Scientist: The target is a Paenibacillus protein with an antitoxin Xre/MbcA/ParS-like toxin-binding domain. Its sequence is MFLLGYSFSRKTFKIKSTFFQIGFKRLKDELLIVGLGGYDVYFSEGIYMSMKELYLAEFNQGSWDSFVQLFEKSYLHVDPKWAECAEQRGIPADISKVILVEMGEYALRWIDMKVPALGDESPASYLEYGDTNALRAAIMRMPR

The starting design, a 73-residue minibinder, is DKERIMLLKIVHYLEWVNYVIEIGGNVKFDPKRTRNELKEILSFLEKIRDGSEYKSQIEEMIEMTKDLIEALA

Here is the predicted structure of the unmutated complex.
Amino acid sequence: MFLLGYSFSRKTFKIKSTFFQIGFKRLKDELLIVGLGGYDVYFSEGIYMSMKELYLAEFNQGSWDSFVQLFEKSYLHVDPKWAECAEQRGIPADISKVILVEMGEYALRWIDMKVPALGDESPASYLEYGDTNALRAAIMRMPR
Amino acid sequence: DKERIMLLKIVHYLEWVNYVIEIGGNVKFDPKRTRNELKEILSFLEKIRDGSEYKSQIEEMIEMTKDLIEALA
């Protein structure tokens, strides 16, 4: 009963999630093209805004600092081995504090996973290319 | 165009919600708070739909938002 109902629900959600991914990509493309005066003008003038540029435009250092403070007490309970691993991977301490509190050990795998809301790039890719503040802004947008 | 940028931000938020639901128990989040935020987004989209040059996109976003609300019920 519970097991069977749970199984059906998870399969249906995966199918719907796939359709959502297609829809999100189409909607983003349509909103960018329609609002920029047509296809030829858009591409020839290079006015396409990347996912990173949208996040960076939202970034505010004061807001980020206040956000990180919300995690200080919970971070005291994070396994020190996870914090050490995050440091060894070059994850900035303020970012690792937030994601280790939110995800625990999963954060150490998540950093390397492609995330749709990051334009199918990984958080590690953002860090590698110096898009660190765009990543901070994106993390602040996660539902919690 | 302020409306277009706001709609893009909503699409990004819907994409985040879909992702968080998909990874489920691997991340802490409040499904009740998120569902309430989605209901506010739904109300807003329905309010602006008929007068918007982005009506067809807004209609699709409305259906996605309803589906995400149901998934968090």

What is the site like?

Colleague: It is mostly helical, with some loops, and mixes hydrophobic and charged side chains. All structures and outcomes here are computed, with no measured affinities behind them.

Scientist: The first round mutates the binder with L14->I and E15->D. What is the expected effect on binding?

Colleague: Expected to diminish it. Both helix 1 positions still touch target F24. D15 keeps the salt bridge to target K28 but, being shorter, loses target P116 and A117.

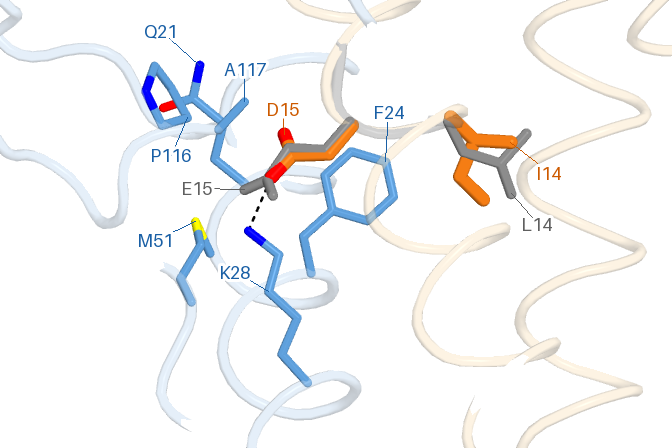
E15->D and L14->I near target F24 and K28, with old side chains gray, new ones orange and target residues blue. These views use one predicted model apiece and draw its polar contacts as dashes; some don't hold up in repeat predictions, and the text doesn't count them.

Scientist: How should I21->Y with R33->T rank against the running best?

Colleague: Below it, as predicted. In helix 1, Y21 adds target R10 to its contact with target F13. In helix 2, T33 loses a faint touch on target R144. The pose shifts, perhaps to accommodate the ring.

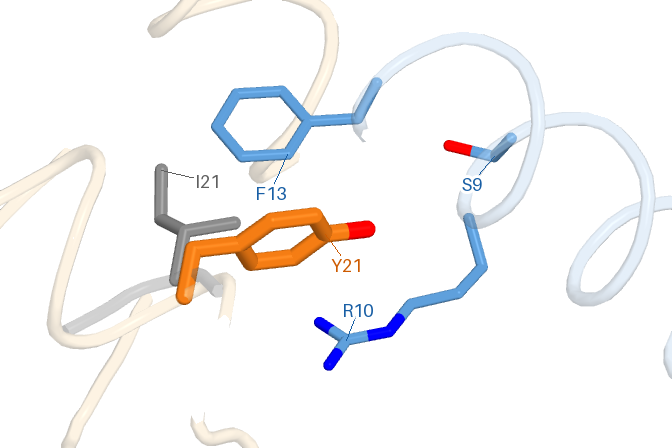
I21->Y with target S9, R10 and F13.

Scientist: What's the verdict on E15->Q and N18->D?

Colleague: Very unfavourable, with much weaker predicted binding. Uncharged Q15 loses the salt bridge to target K28. D18, a helical turn along, trades target S17, F20 and F24 for K16, and the binder moves.

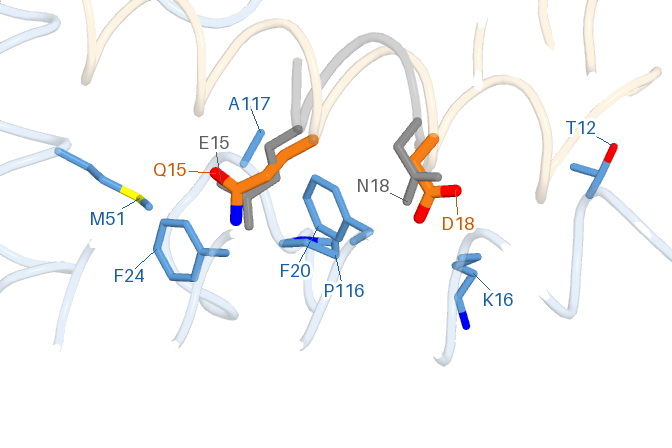
E15->Q and N18->D with target K16, F20, F24 and A117.

Scientist: Would L7->W with I21->P be a gain or a loss?

Colleague: A large predicted loss, with no reliable placement of the binder. L7 lies against target L31, and I21 against target F13. Proline may disrupt helix 1, or tryptophan may be too bulky.

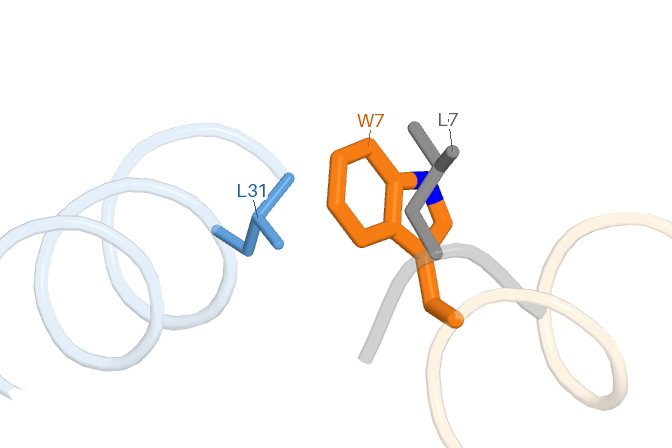
L7->W near target L31, overlaid on the running best's pose.

Scientist: What should I expect from Y19->I and F29->W?

Colleague: Sharply diminished binding is expected, and the pose is uncertain. Y19 in helix 1 hydrogen-bonds to target W110, which an isoleucine side chain cannot do. F29, in the following loop, rests on target R144. Either mutation could be responsible.

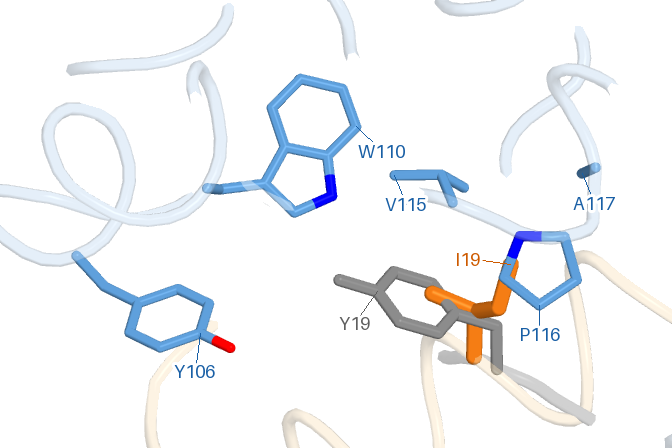
Y19->I with target W110, V115 and P116.

Scientist: Where does V11->W with W16->V rank?

Colleague: Far below the running best in the prediction, without a dependable pose. In helix 1, V11 fits against target F24, L27 and K28, while W16 reaches target Y55, V115, A117 and P143. The swap plausibly crowds one spot and empties the other.

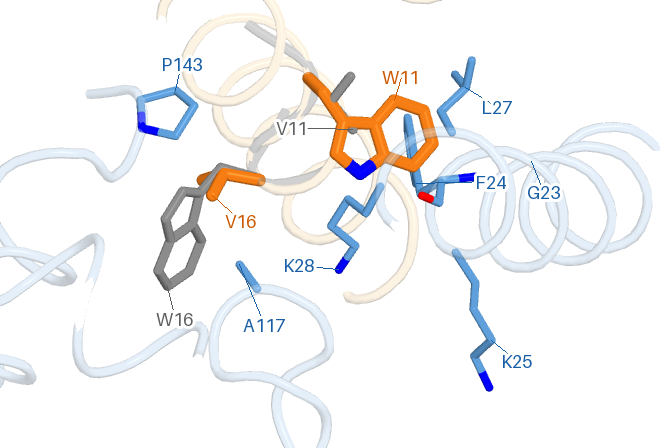
W16->V and V11->W near target F24, L27 and P143, overlaid on the running best's pose.

Scientist: And the verdict on N26->H with E60->T?

Colleague: Unfavourable, with weaker modelled binding. Loop residue 26 still touches target Y106. In helix 3, T60 keeps target L27 but loses the salt bridge to target R26. Binder N18 also loses its hydrogen bond to target S17, so the cause is unclear.

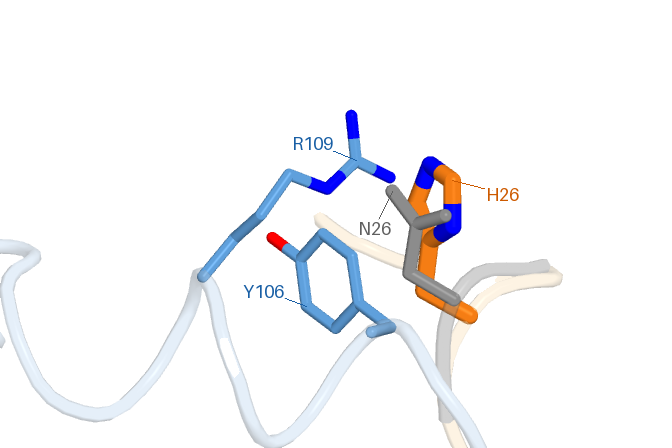
N26->H with target Y106 and R109.

Scientist: Is E15->A with K28->Q a gain or a loss?

Colleague: A large computed loss. Binder loop residue 28 keeps its backbone hydrogen bond to target E102. A15 retains only target A117, losing the salt bridge to the target's K28, and the pose shifts. That makes position 15 the likelier cause.

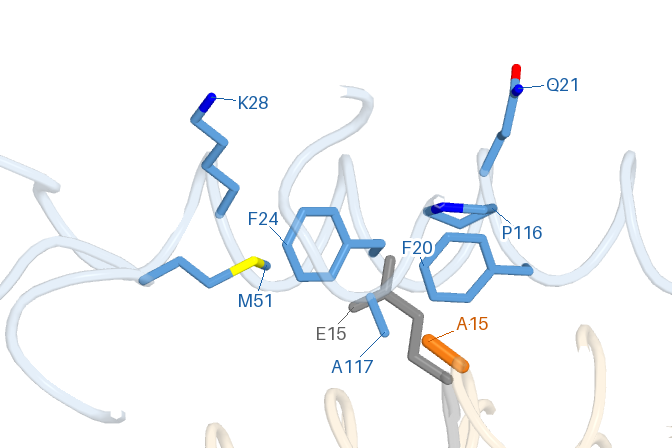
E15->A with target F24, K28, P116 and A117.

Scientist: What effect is expected from R4->K and D30->G?

Colleague: Much weaker predicted binding, with no trustworthy pose. R4, early in helix 1, touches target L31 and G35. D30 pairs backbone to backbone with target R144. Glycine could too, but might loosen the binder's loop.

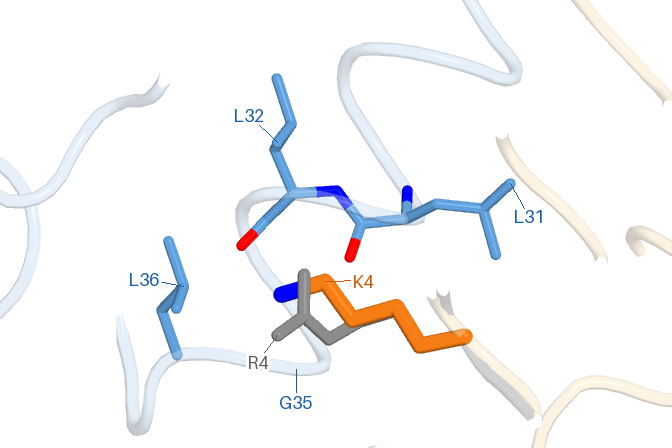
R4->K near target L31 and G35, overlaid on the running best's pose.

Scientist: How does W16->M with D67->F rank?

Colleague: Far below the running best, by prediction. M16 keeps much of the packing but loses target V115 and the hydrogen bond to target Y55. In helix 3, F67 gives up a salt bridge to target K16 and adds target F8 and F13. This round cannot separate their effects.

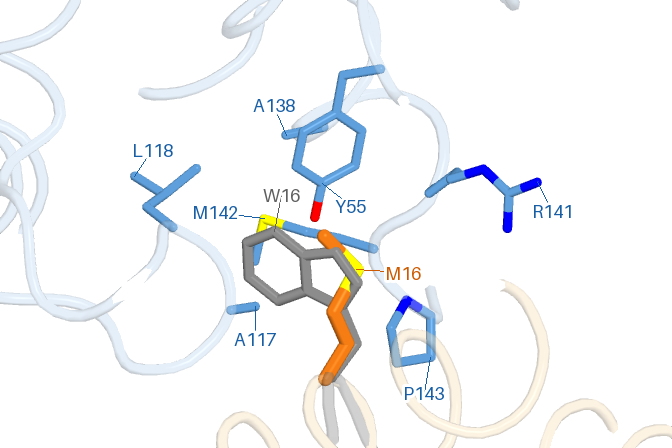
W16->M with target Y55, A117, R141 and P143.

Scientist: What's the verdict on N18->D with E60->I?

Colleague: Neutral, with predicted binding about unchanged. D18 loses the hydrogen bond to target S17, and I60 merely leans on target R26 and L27, without a salt bridge. Neither polar link seems essential, and E15->Q becomes the main suspect in the earlier N18->D pairing. The starting design remains the running best.

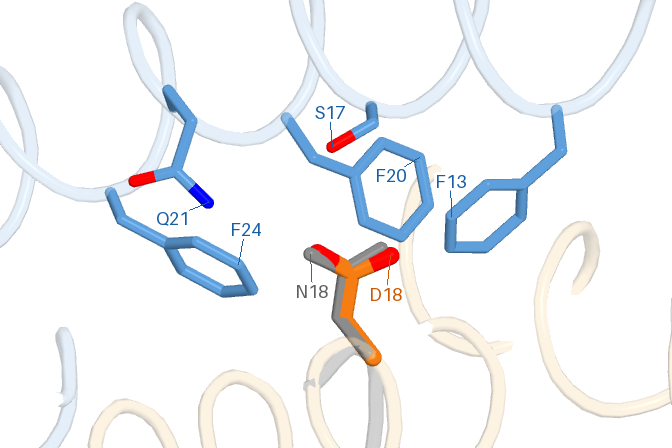
N18->D with target S17, F20 and F24.

Scientist: Would K28->E with E60->L gain or lose?

Colleague: A modelled loss. L60 trades the salt bridge for contact with target F19. Binder E28 keeps its backbone bond but now sits against target E102. Since I60 is tolerated without the bridge, repulsion between the glutamates is a plausible cause.

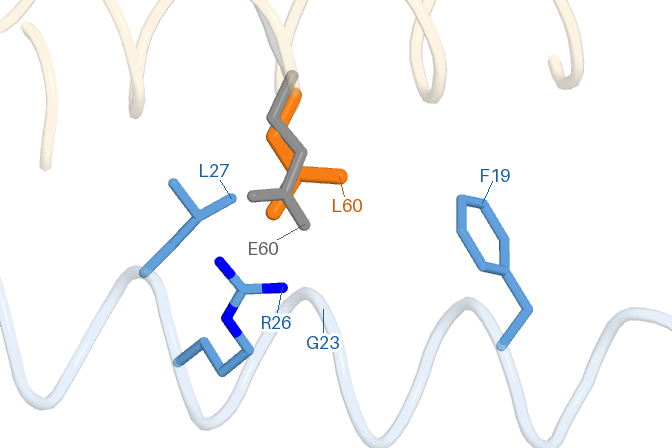
E60->L with target F19, R26 and L27.

Scientist: What is expected of G25->D with D67->F?

Colleague: They are expected to enhance binding, and this becomes the running best. D25, in the loop, only grazes target M1. F67 again meets target F8, F13, K16 and F20, a largely aromatic patch that probably suits a ring better than an acid. That points to W16->M as the earlier problem, though G25->D may contribute here.

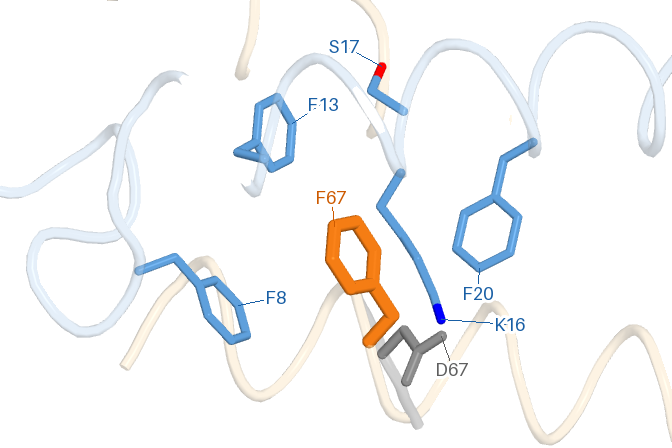
D67->F with target F8, F13, K16 and F20.

Scientist: How should I21->W with P31->E rank against that design?

Colleague: Below it in predicted binding. W21 spreads over target R10, F13, K14 and S17 but leaves L4. E31, in helix 2, loses proline's contact with target L3. As with Y21, a larger ring brings no evident benefit, though neither appears alone.

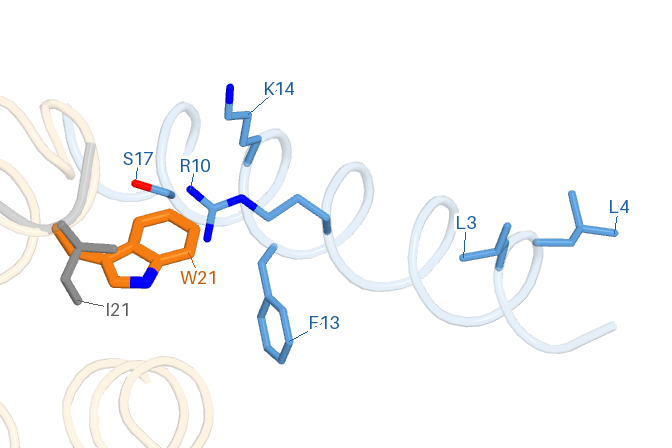
I21->W with target R10, F13, K14 and S17.

Scientist: What's the verdict on H12->D with N18->H?

Colleague: Very favourable: predicted binding improves greatly, and both carry forward into the running best. In helix 1, H12 only rests against target K28, M51 and L54. D12 forms salt bridges with target K28 and R141 and a hydrogen bond with Y55, so an acid seems well matched to those positive neighbours. H18 keeps the bond to target S17 and adds F13 and Q21. The credit cannot be divided.

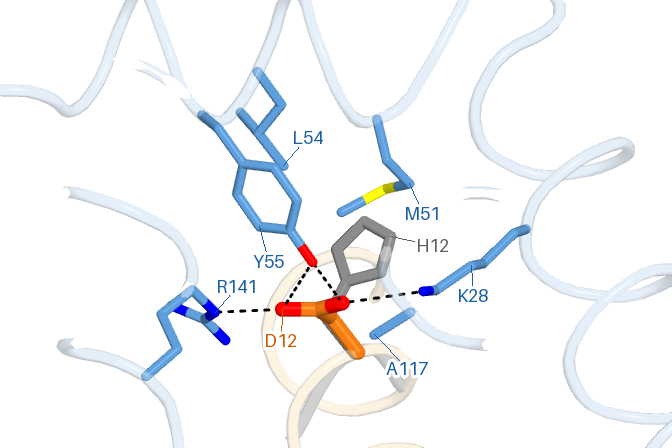
H12->D with target K28, M51, Y55 and R141.

Scientist: Is L14->F with E15->R a gain or a loss?

Colleague: A large predicted loss. F14 loses target F24. R15 hydrogen-bonds to the backbone of target P116, but puts positive charge near target K28, which loses its salt bridges to both binder positions 12 and 15. The charge reversal probably disturbs that network.

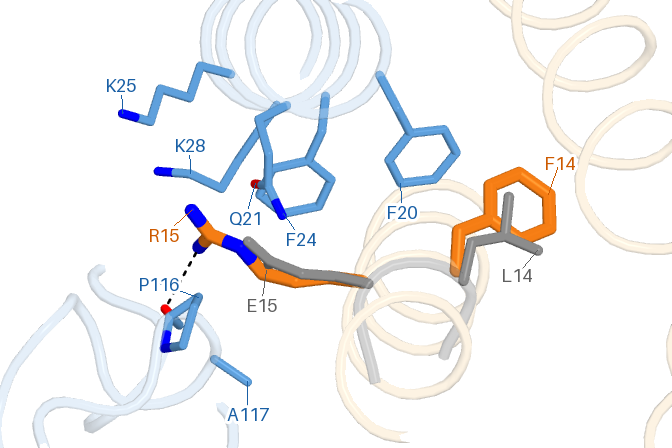
E15->R and L14->F with target F24, K28 and P116.

Scientist: What do you expect from N26->Y and F67->Y?

Colleague: Greatly diminished binding is predicted, with no credible pose. N26 touches target Y106, and F67 lies against target F13, K16 and F20. A bulkier loop residue or a hydroxyl in that patch might fit poorly, but the contacts cannot settle it.

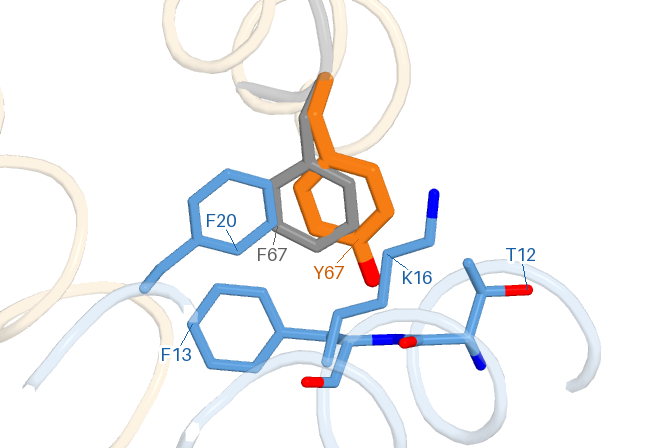
F67->Y near target F13, K16 and F20, overlaid on the running best's pose.

Scientist: Where does E15->T with D30->N rank?

Colleague: About level with the running best in the prediction, so neither is kept. N30 preserves the backbone bond to target R144. T15 replaces the salt bridge to target K28 with a hydrogen bond and keeps target P116 and A117. With binder D12 now pairing with that lysine, a charge at 15 may be dispensable.

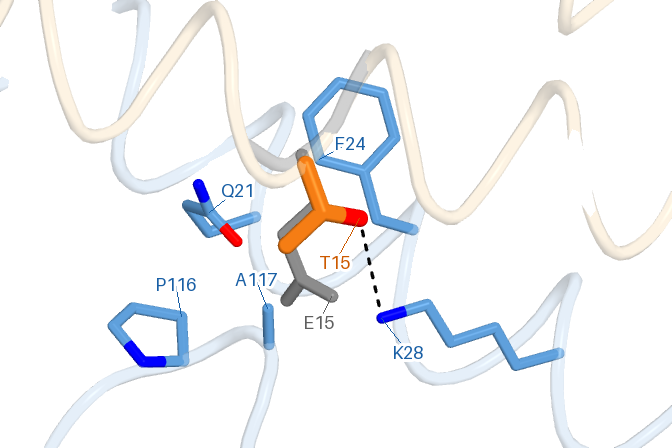
E15->T with target Q21, K28, P116 and A117.

Scientist: Which design is best overall?

Colleague: The one carrying H12->D, N18->H, G25->D and D67->F. It has a confidently modelled interface and is predicted to bind far better than the start. Its sequence is DKERIMLLKIVDYLEWVHYVIEIGDNVKFDPKRTRNELKEILSFLEKIRDGSEYKSQIEEMIEMTKFLIEALA

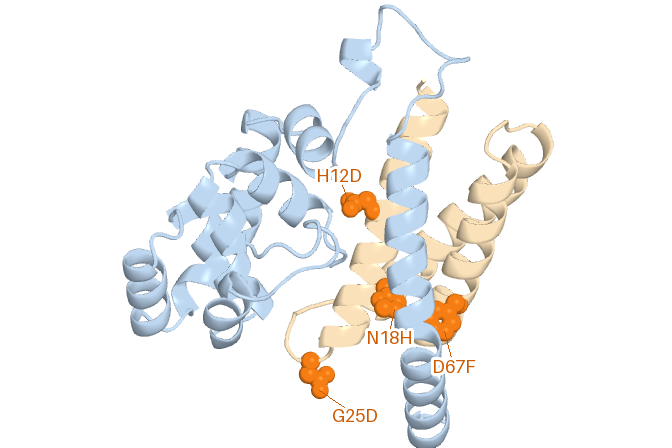
The final complex, target pale blue and binder pale orange, with side chains that differ from the start as orange spheres.

Scientist: So what does this target want from a binder?

Colleague: The predictions favor an interface led by helix 1, with the caveat that every mutation comes paired with another. They favor aspartate at binder position 12, between target K28 and R141, and glutamate at 15, where threonine is tolerated alongside D12. They also favor tryptophan at 16 and tyrosine at 19, hydrogen-bonding to target Y55 and W110, and histidine at 18 beside target S17.

Aliphatic side chains at binder positions 7, 11, 14 and 21 suit the hydrophobic stretch of target F13, F24, L27 and L31. In helix 3, phenylalanine at 67 suits target F13 and F20, while the salt bridge from 60 looks optional. The binder's loop holds target E102 and R144 through its backbone.

The predictions argue against shrinking binder W16, putting positive charge at 15 or an acid at 28, adding large rings at those aliphatic positions, and placing proline in helix 1.